Designing a minibinder for an ascorbate-specific PTS EIIA component

The binder covers a patch of helices and loops on the EIIA component of an ascorbate-specific PTS system from Bacillales, where hydrophobic side chains lie among polar and charged ones. All structures and binding outcomes here are computed, not measured.

Target sequence: MFLSRLTKELVQFEEKIDSWEQAIELASNPLLENGSIKESYVKAMIENVKNFGPYIVLMPQVAMPHARPEDGVEKTGISLLVVKEKVLFETDKSANLFLVLAAEDATNHLTLLQEISDFLSIEENIETLLNATNYEEFLNNLRGK

Starting binder, 63 residues: MEKFFKIMRYLIFRYAGRKNSIFRRLAETMLDYLEDEFEESGESEEELEKILKKMIKWIKKRQ

The predicted pose of the binder on its target:
Amino acid sequence: MFLSRLTKELVQFEEKIDSWEQAIELASNPLLENGSIKESYVKAMIENVKNFGPYIVLMPQVAMPHARPEDGVEKTGISLLVVKEKVLFETDKSANLFLVLAAEDATNHLTLLQEISDFLSIEENIETLLNATNYEEFLNNLRGK
Amino acid sequence: MEKFFKIMRYLIFRYAGRKNSIFRRLAETMLDYLEDEFEESGESEEELEKILKKMIKWIKKRQ
Repeated sequence: MFLSRLTKELVQFEEKIDSWEQAIELASNPLLENGSIKESYVKAMIENVKNFGPYIVLMPQVAMPHARPEDGVEKTGISLLVVKEKVLFETDKSANLFLVLAAEDATNHLTLLQEISDFLSIEENIETLLNATNYEEFLNNLRGK
Repeated sequence: MEKFFKIMRYLIFRYAGRKNSIFRRLAETMLDYLEDEFEESGESEEELEKILKKMIKWIKKRQ
């Protein structure tokens, strides 16, 4: 379920990103390009972190940028950016994984969160994501689990 | 309505809290989302109740 949502175009790998804002922008680009979200959604996610702090950081290595459907979601989807060097937030929190979540409504939001929860509850899955350097490696390593 | 969300947060803590911090954080993320949407959009209490029932099932499944 979760893996089927992450096609090659939705998964990106970078060595280093200069700022958390740039990481959210880059992670969001595939969803902008395929029409799943509007620019207003990207702006909303960044403003929310500025206004409310890095609430999107689920754990030291994993951030899940998200906002509300009315901020600019057209289609439910997710994207993933893997950054080898951790990206720092202004409150000493950090992340290597940026999992952008876009849901059309509350039902889709809950469905995505359930799938993400099932995936991230397996610690080996997090390690696999952190160590992957390209999409083929990403798939092969997760398929073997 | 605040009381309702407090009870839901307690249930998340009780049924999930010690062993699965990621599940707890994701469940709390969903509650924050619902709280914002219900206040902002004026969605009906019936729709909110339907979604909360799905959340309760999800939380209980993680026991």

The binder's second helix runs from the target's L58 and L120, past H66, H109 and L113, toward R68 and E70. Its third helix lies against the target's L110 and Q114. Every substitution is in the binder, and each variant is built on and compared with the baseline, the best design so far.

1. How does a variant with R25K and M30G fare against the baseline? It is predicted to fare far worse. In the baseline, R25 hydrogen-bonds to the backbone of target L58, while M30 nestles among the target's A106, H109, L110 and L113. Lysine has fewer hydrogen-bond donors and glycine has no side chain, but the variant cannot be placed reliably, so neither loss can be singled out.

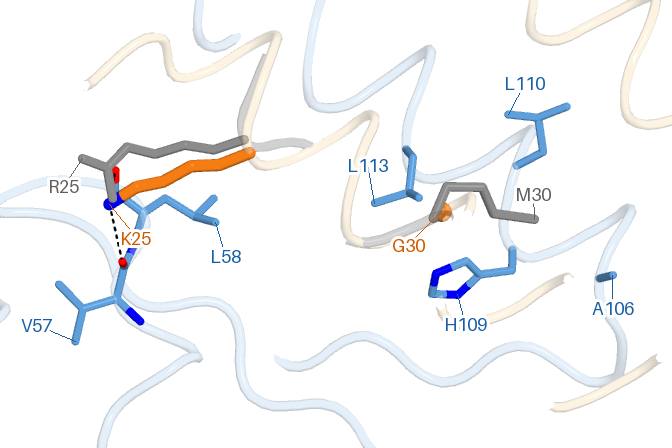
R25K and M30G near target L58, H109 and L113, with old side chains gray, new ones orange and target residues blue. Here and below, any dashes link polar atoms that lie close in one sampled model; a bond that most other predictions lack is treated as absent in the text.

2. Do M30G and I51V make binding tighter, looser or the same? Looser, the prediction says. The methionine goes again, and the third helix's I51, which only grazes target A106 and L110, loses a carbon. Both remove hydrophobic bulk from one region, a possible explanation, though the variant's position on the target is uncertain.

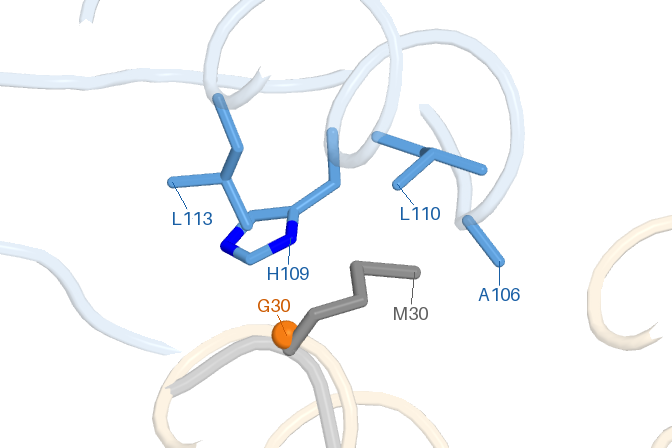
M30G beside target A106, H109, L110 and L113.

3. Is it true that I22P with M30A would raise affinity? No, predicted affinity falls sharply. I22 rests on target M59 and L120 in the baseline. Proline lacks a backbone NH and may distort the second helix, while alanine gives up most of methionine's reach. No dependable complex emerges to separate the effects.

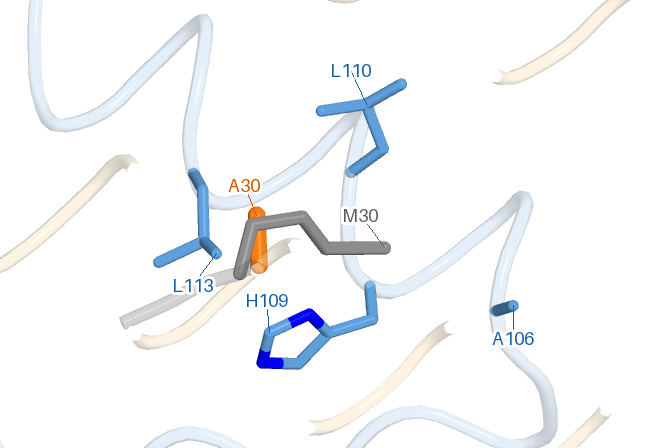
M30A with target A106, H109, L110 and L113.

4. Say we introduce F23V and K54Y: gain, loss or no real change? A large predicted loss. F23 only brushes target S117, and K54 lies against target L110. Shrinking F23 might weaken the binder's own packing, and a rigid ring may fit poorly where flexible lysine sat. With no trustworthy model of binding, both ideas are tentative.

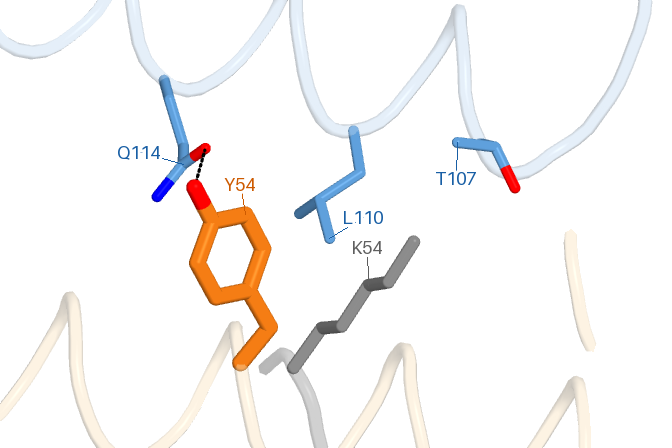
K54Y near target T107, L110 and Q114.

5. If only improvements earn a place, does N20H with I51E qualify? It does not; predicted binding drops steeply. N20, in a loop, lies at the fringe of target S121. I51 is close to the target's nonpolar A106 and L110, where a carboxylate could be costly to shield from water. That is an inference, since the variant finds no convincing placement.

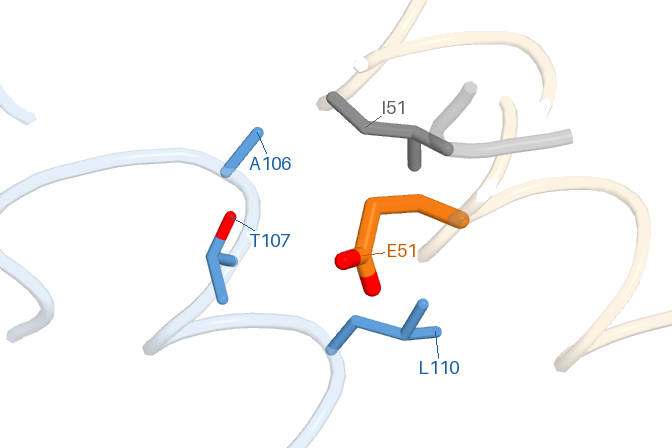
I51E near target A106, T107 and L110.

6. Would T29I and Y33F help or hurt the interaction? They are predicted to help, and both enter the baseline. I29 meets target H66 as threonine did. F33 gives up tyrosine's hydrogen bond to the backbone of target A106, but stays against P69, A106 and H109 and adds D105. Each substitution removes a hydroxyl, so this stretch may prefer nonpolar surfaces. Meanwhile, the binder's R25 shifts its backbone hydrogen bond from target L58 to Y55, and I22 leaves target M59.

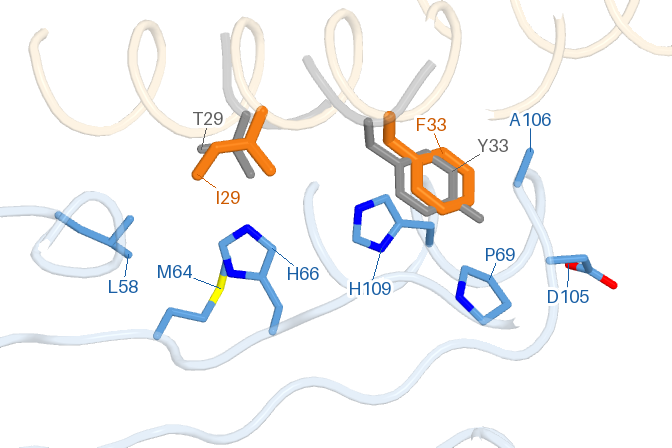
Y33F and T29I among target M64, H66, P69, A106 and H109.

7. How does the combination of I7K, I22L and E40G compare? About equally in the prediction, so the baseline stands. Position 7, on the first helix, has no lasting target contact. L22 keeps target L58 and L120 but lets go of S121. G40 forfeits a salt bridge to target R68, while the binder's D36 moves against R68 and I29 reaches target M64. The bridge seems dispensable, or its loss is offset.

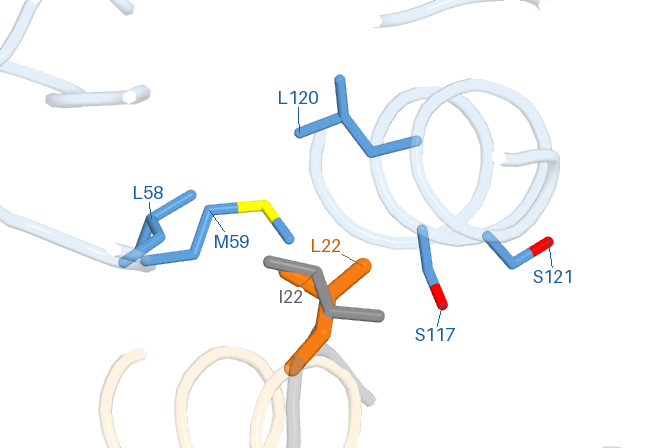
I22L beside target L58, L120 and S121.

8. What is the verdict on M30I with K54Y? Much looser predicted binding. Both original side chains touch target L110, and the variant yields no reliable bound structure. Isoleucine branches near the backbone and may fit less well than methionine. However, K54Y also appeared in the large loss of variant 4, so it is at least as plausible a cause.

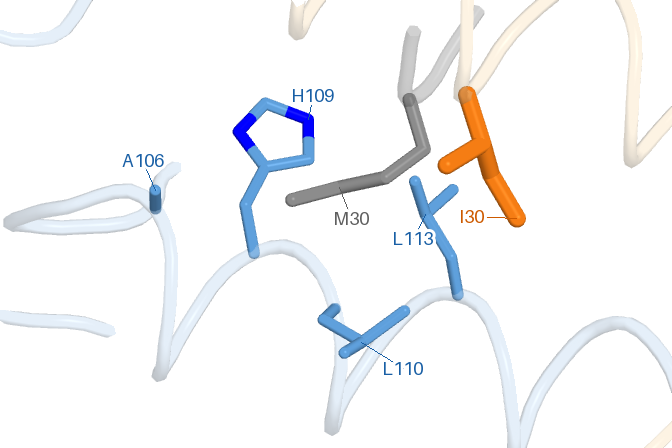
M30I against target A106, H109, L110 and L113.

9. True or false: would M30Y and E37Q boost affinity? False; computed affinity goes down. Y30 retains methionine's partners and adds a hydrogen bond to the backbone of target A106. Q37 removes a negative charge near target E70 and leans on P69. These changes look favorable, so the contacts do not explain the decline.

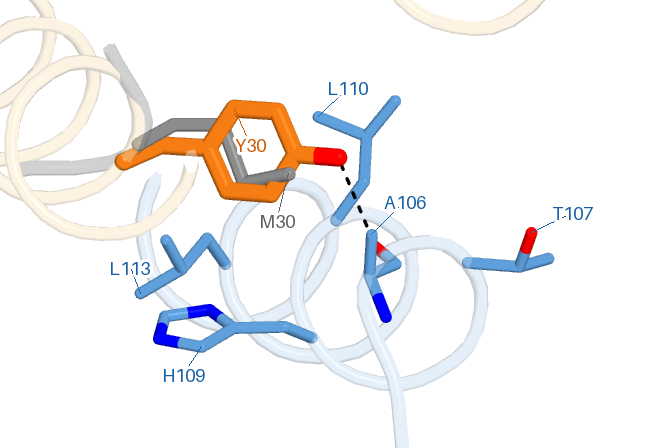
M30Y among target A106, T107, H109, L110 and L113.

10. Suppose we make R18K and E43I: is that a gain or a loss? A predicted gain, and both are carried forward. These are loop positions. Residue 18 stays clear of the target, while I43 just reaches target A106, which glutamate did not, and the binder's F33 loses target D105. Removing an acid near the target's D105 might help, but such faint contact changes explain little.

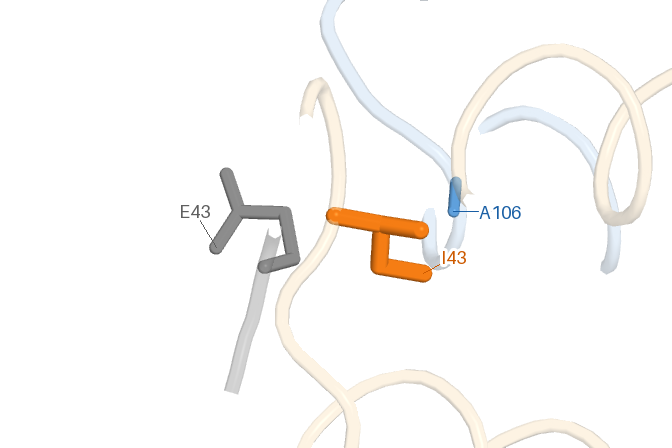
E43I near target A106.

11. Does I22L with D36N make the cut as an improvement? No, predicted binding is flat, and neither is kept. L22 remains on target L58 and L120, trading S121 for M59. Residue 36 only skims target R68, whether charged or neutral. Both replacements resemble the originals in size, consistent with a little-changed interface.

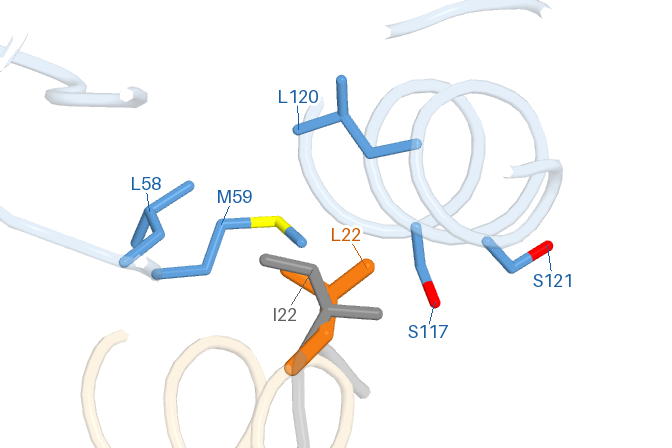
I22L with target L58, M59, L120 and S121.

12. Would M30V and K54H help or hurt? They hurt badly in the prediction, leaving the binding arrangement unresolved. Valine shortens the side chain facing target H109 and L113, and histidine puts a ring where lysine met target L110. Every variant so far with a ring at 54 has suffered a large loss, though always alongside another substitution.

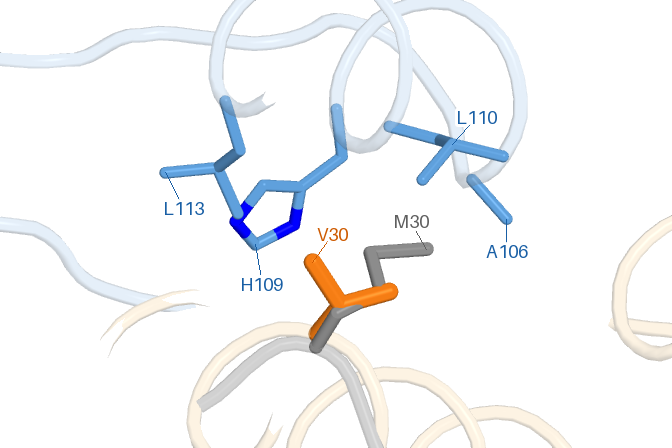
M30V facing target A106, H109, L110 and L113.

13. How does a variant carrying F13T, D36N and I51V fare? It is predicted to fare better and becomes the baseline. Residue 13 stays off the target, N36 still skims target R68, and V51 holds target A106 as isoleucine did. Elsewhere, the binder's E40 settles against R68, while K54 and M55 ease away from target L110. The contacts offer no clear cause, but I51V, part of the loss in variant 2, is evidently acceptable here.

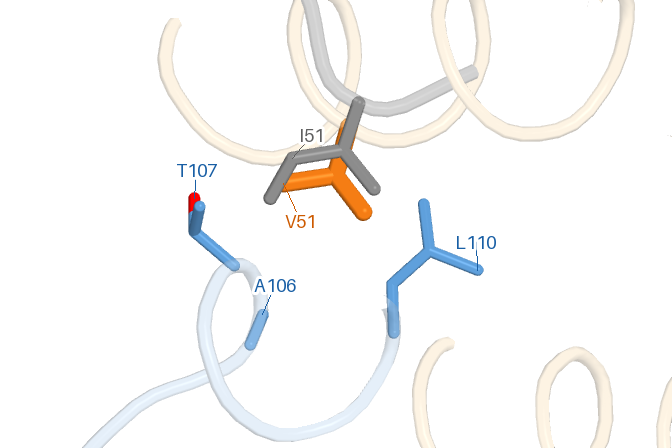
I51V next to target A106, T107 and L110.

14. Is binding tighter or looser with R25M and K54M? It is predicted to be about the same, so the baseline stays. M25 keeps contact with target L58 but loses arginine's hydrogen bonds to the backbone of Y55 and V57. It also removes a positive charge near target K93. M54 sits more firmly on target T107 and L110 than lysine did. Gains and losses may cancel.

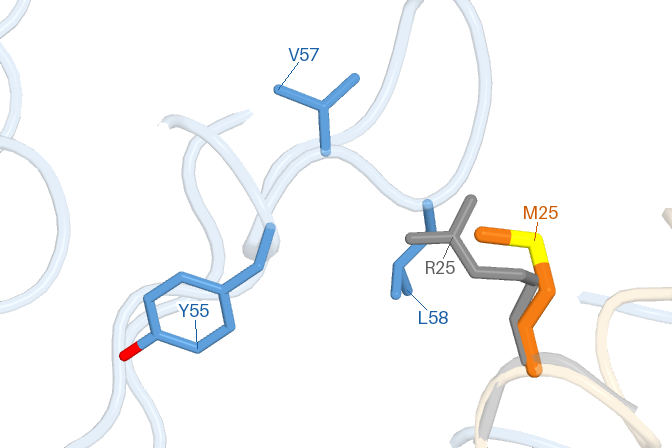
R25M beside target Y55, V57 and L58.

15. Is it true that L26E and R62K would increase affinity? No, predicted affinity plunges, and no reliable complex forms in the model. L26 sits among the target's L58, M64, I116 and S117, a largely hydrophobic pocket poorly suited to a charge. R62 has only marginal contact with target D118, and lysine preserves its charge. L26E is therefore the likelier cause, though it is not tested alone.

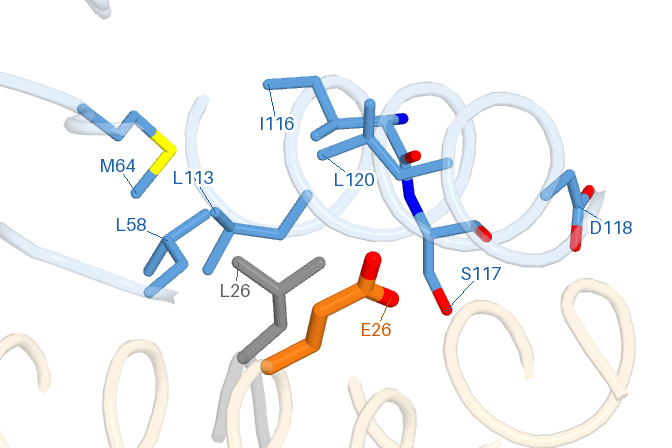
L26E, with the variant overlaid on the earlier design's pose, near target L58, M64, I116 and S117.

16. Say we build in F4E and I22L: what happens to binding? A predicted gain, and the baseline takes both. L22 touches target L58 and L120 just as isoleucine did, and residue 4 has no persistent target contact. I22L appeared in two level variants, which hints at a role for F4E, perhaps through the binder's fold or charge. The backgrounds differ, however, and the contacts do not explain the gain.

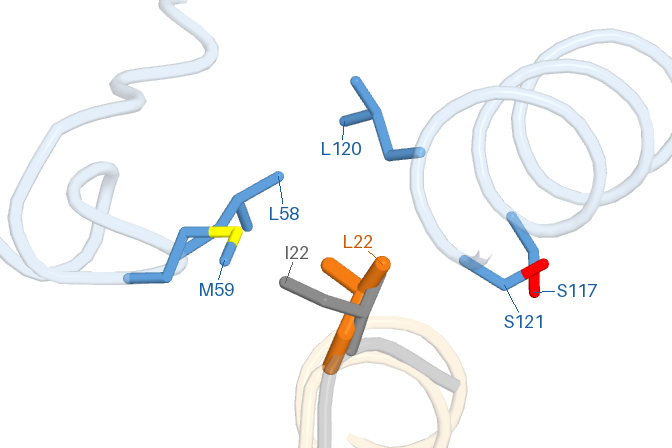
I22L near target L58, M59 and L120.

17. Does a variant with M8L, R25K and K54E qualify as an improvement? It does not; predicted binding goes down. Residue 8 remains off the interface. K25 touches target L58, but loses the backbone hydrogen bonds to Y55 and V57 while keeping a positive charge near K93. Unlike methionine in variant 14, it may give up the bonds without easing the repulsion. E54, which only brushes target L110 and Q114, could also contribute.

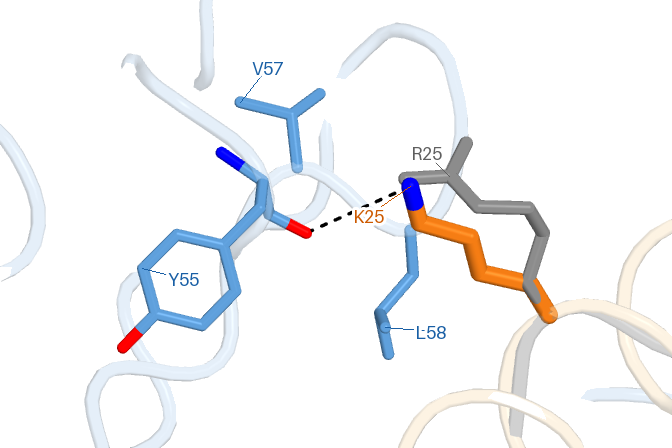
R25K alongside target Y55, V57 and L58.

18. Would M30G, E37Q and E40N help or hurt? Neither, really, in the prediction, and the baseline is unchanged. G30 keeps only faint contact with target H109 and L113. Q37 loses both a salt bridge to target R68 and a repulsion from E70, while N40 trades R68 for a hydrogen bond to E70. The binder's F33 gains target A103 and D105, and R25 regains L58. These adjustments may compensate; in this background, methionine at 30 is not essential.

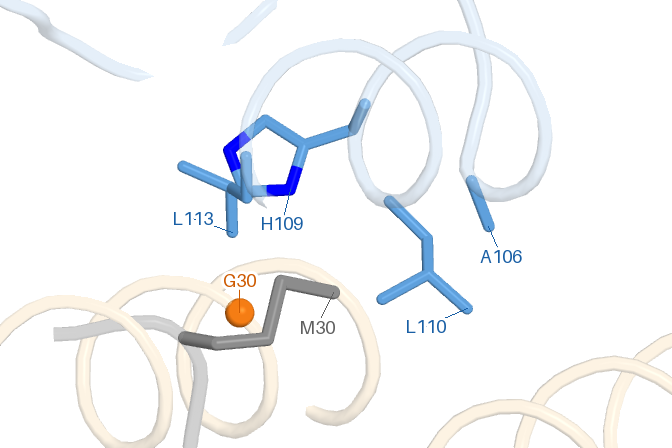
M30G opposite target A106, H109, L110 and L113.

The best design overall is variant 16: MEKEFKIMRYLITRYAGKKNSLFRRLAEIMLDFLENEFEESGISEEELEKVLKKMIKWIKKRQ

It carries F4E, F13T, R18K, I22L, T29I, Y33F, D36N, E43I and I51V. It is predicted to bind far better than the starting design, with a confidently modelled interface.

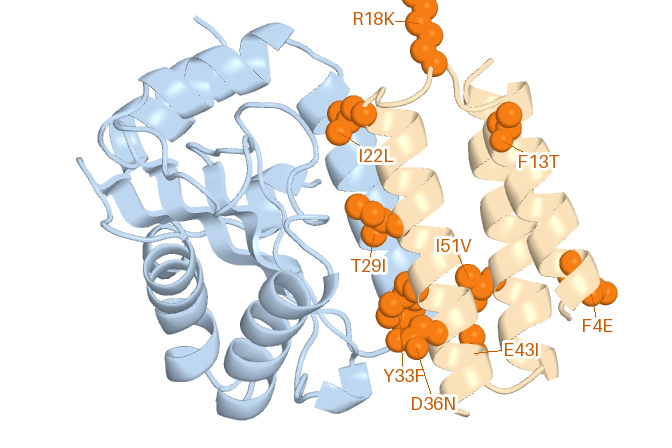
The whole final complex, with the target pale blue, the binder pale orange and side chains that differ from the start as orange spheres.

For this target, the predictions favor a hydrophobic face along the binder's second helix: leucine or isoleucine at 22 against target L58 and L120, leucine at 26 against L58 and M64, isoleucine at 29 against M64 and H66, and phenylalanine at 33 against P69, A106 and H109. Methionine at 30, facing H109, L110 and L113, is the safest choice, although one variant tolerates glycine. On the third helix, V51 covers target A106, and W58, never varied, covers L110, L113 and Q114.

Polar contacts look more negotiable. Arginine at 25 bonds to the target's backbone, and glutamates at 37 and 40 meet target R68, but each can be replaced in some combination without a predicted penalty. The predictions argue against proline at 22, an acid at 26 or 51, lysine at 25, tyrosine or branched residues at 30, and a ring or an acid at 54. Each of these comes with other substitutions, so they are cautions rather than isolated effects.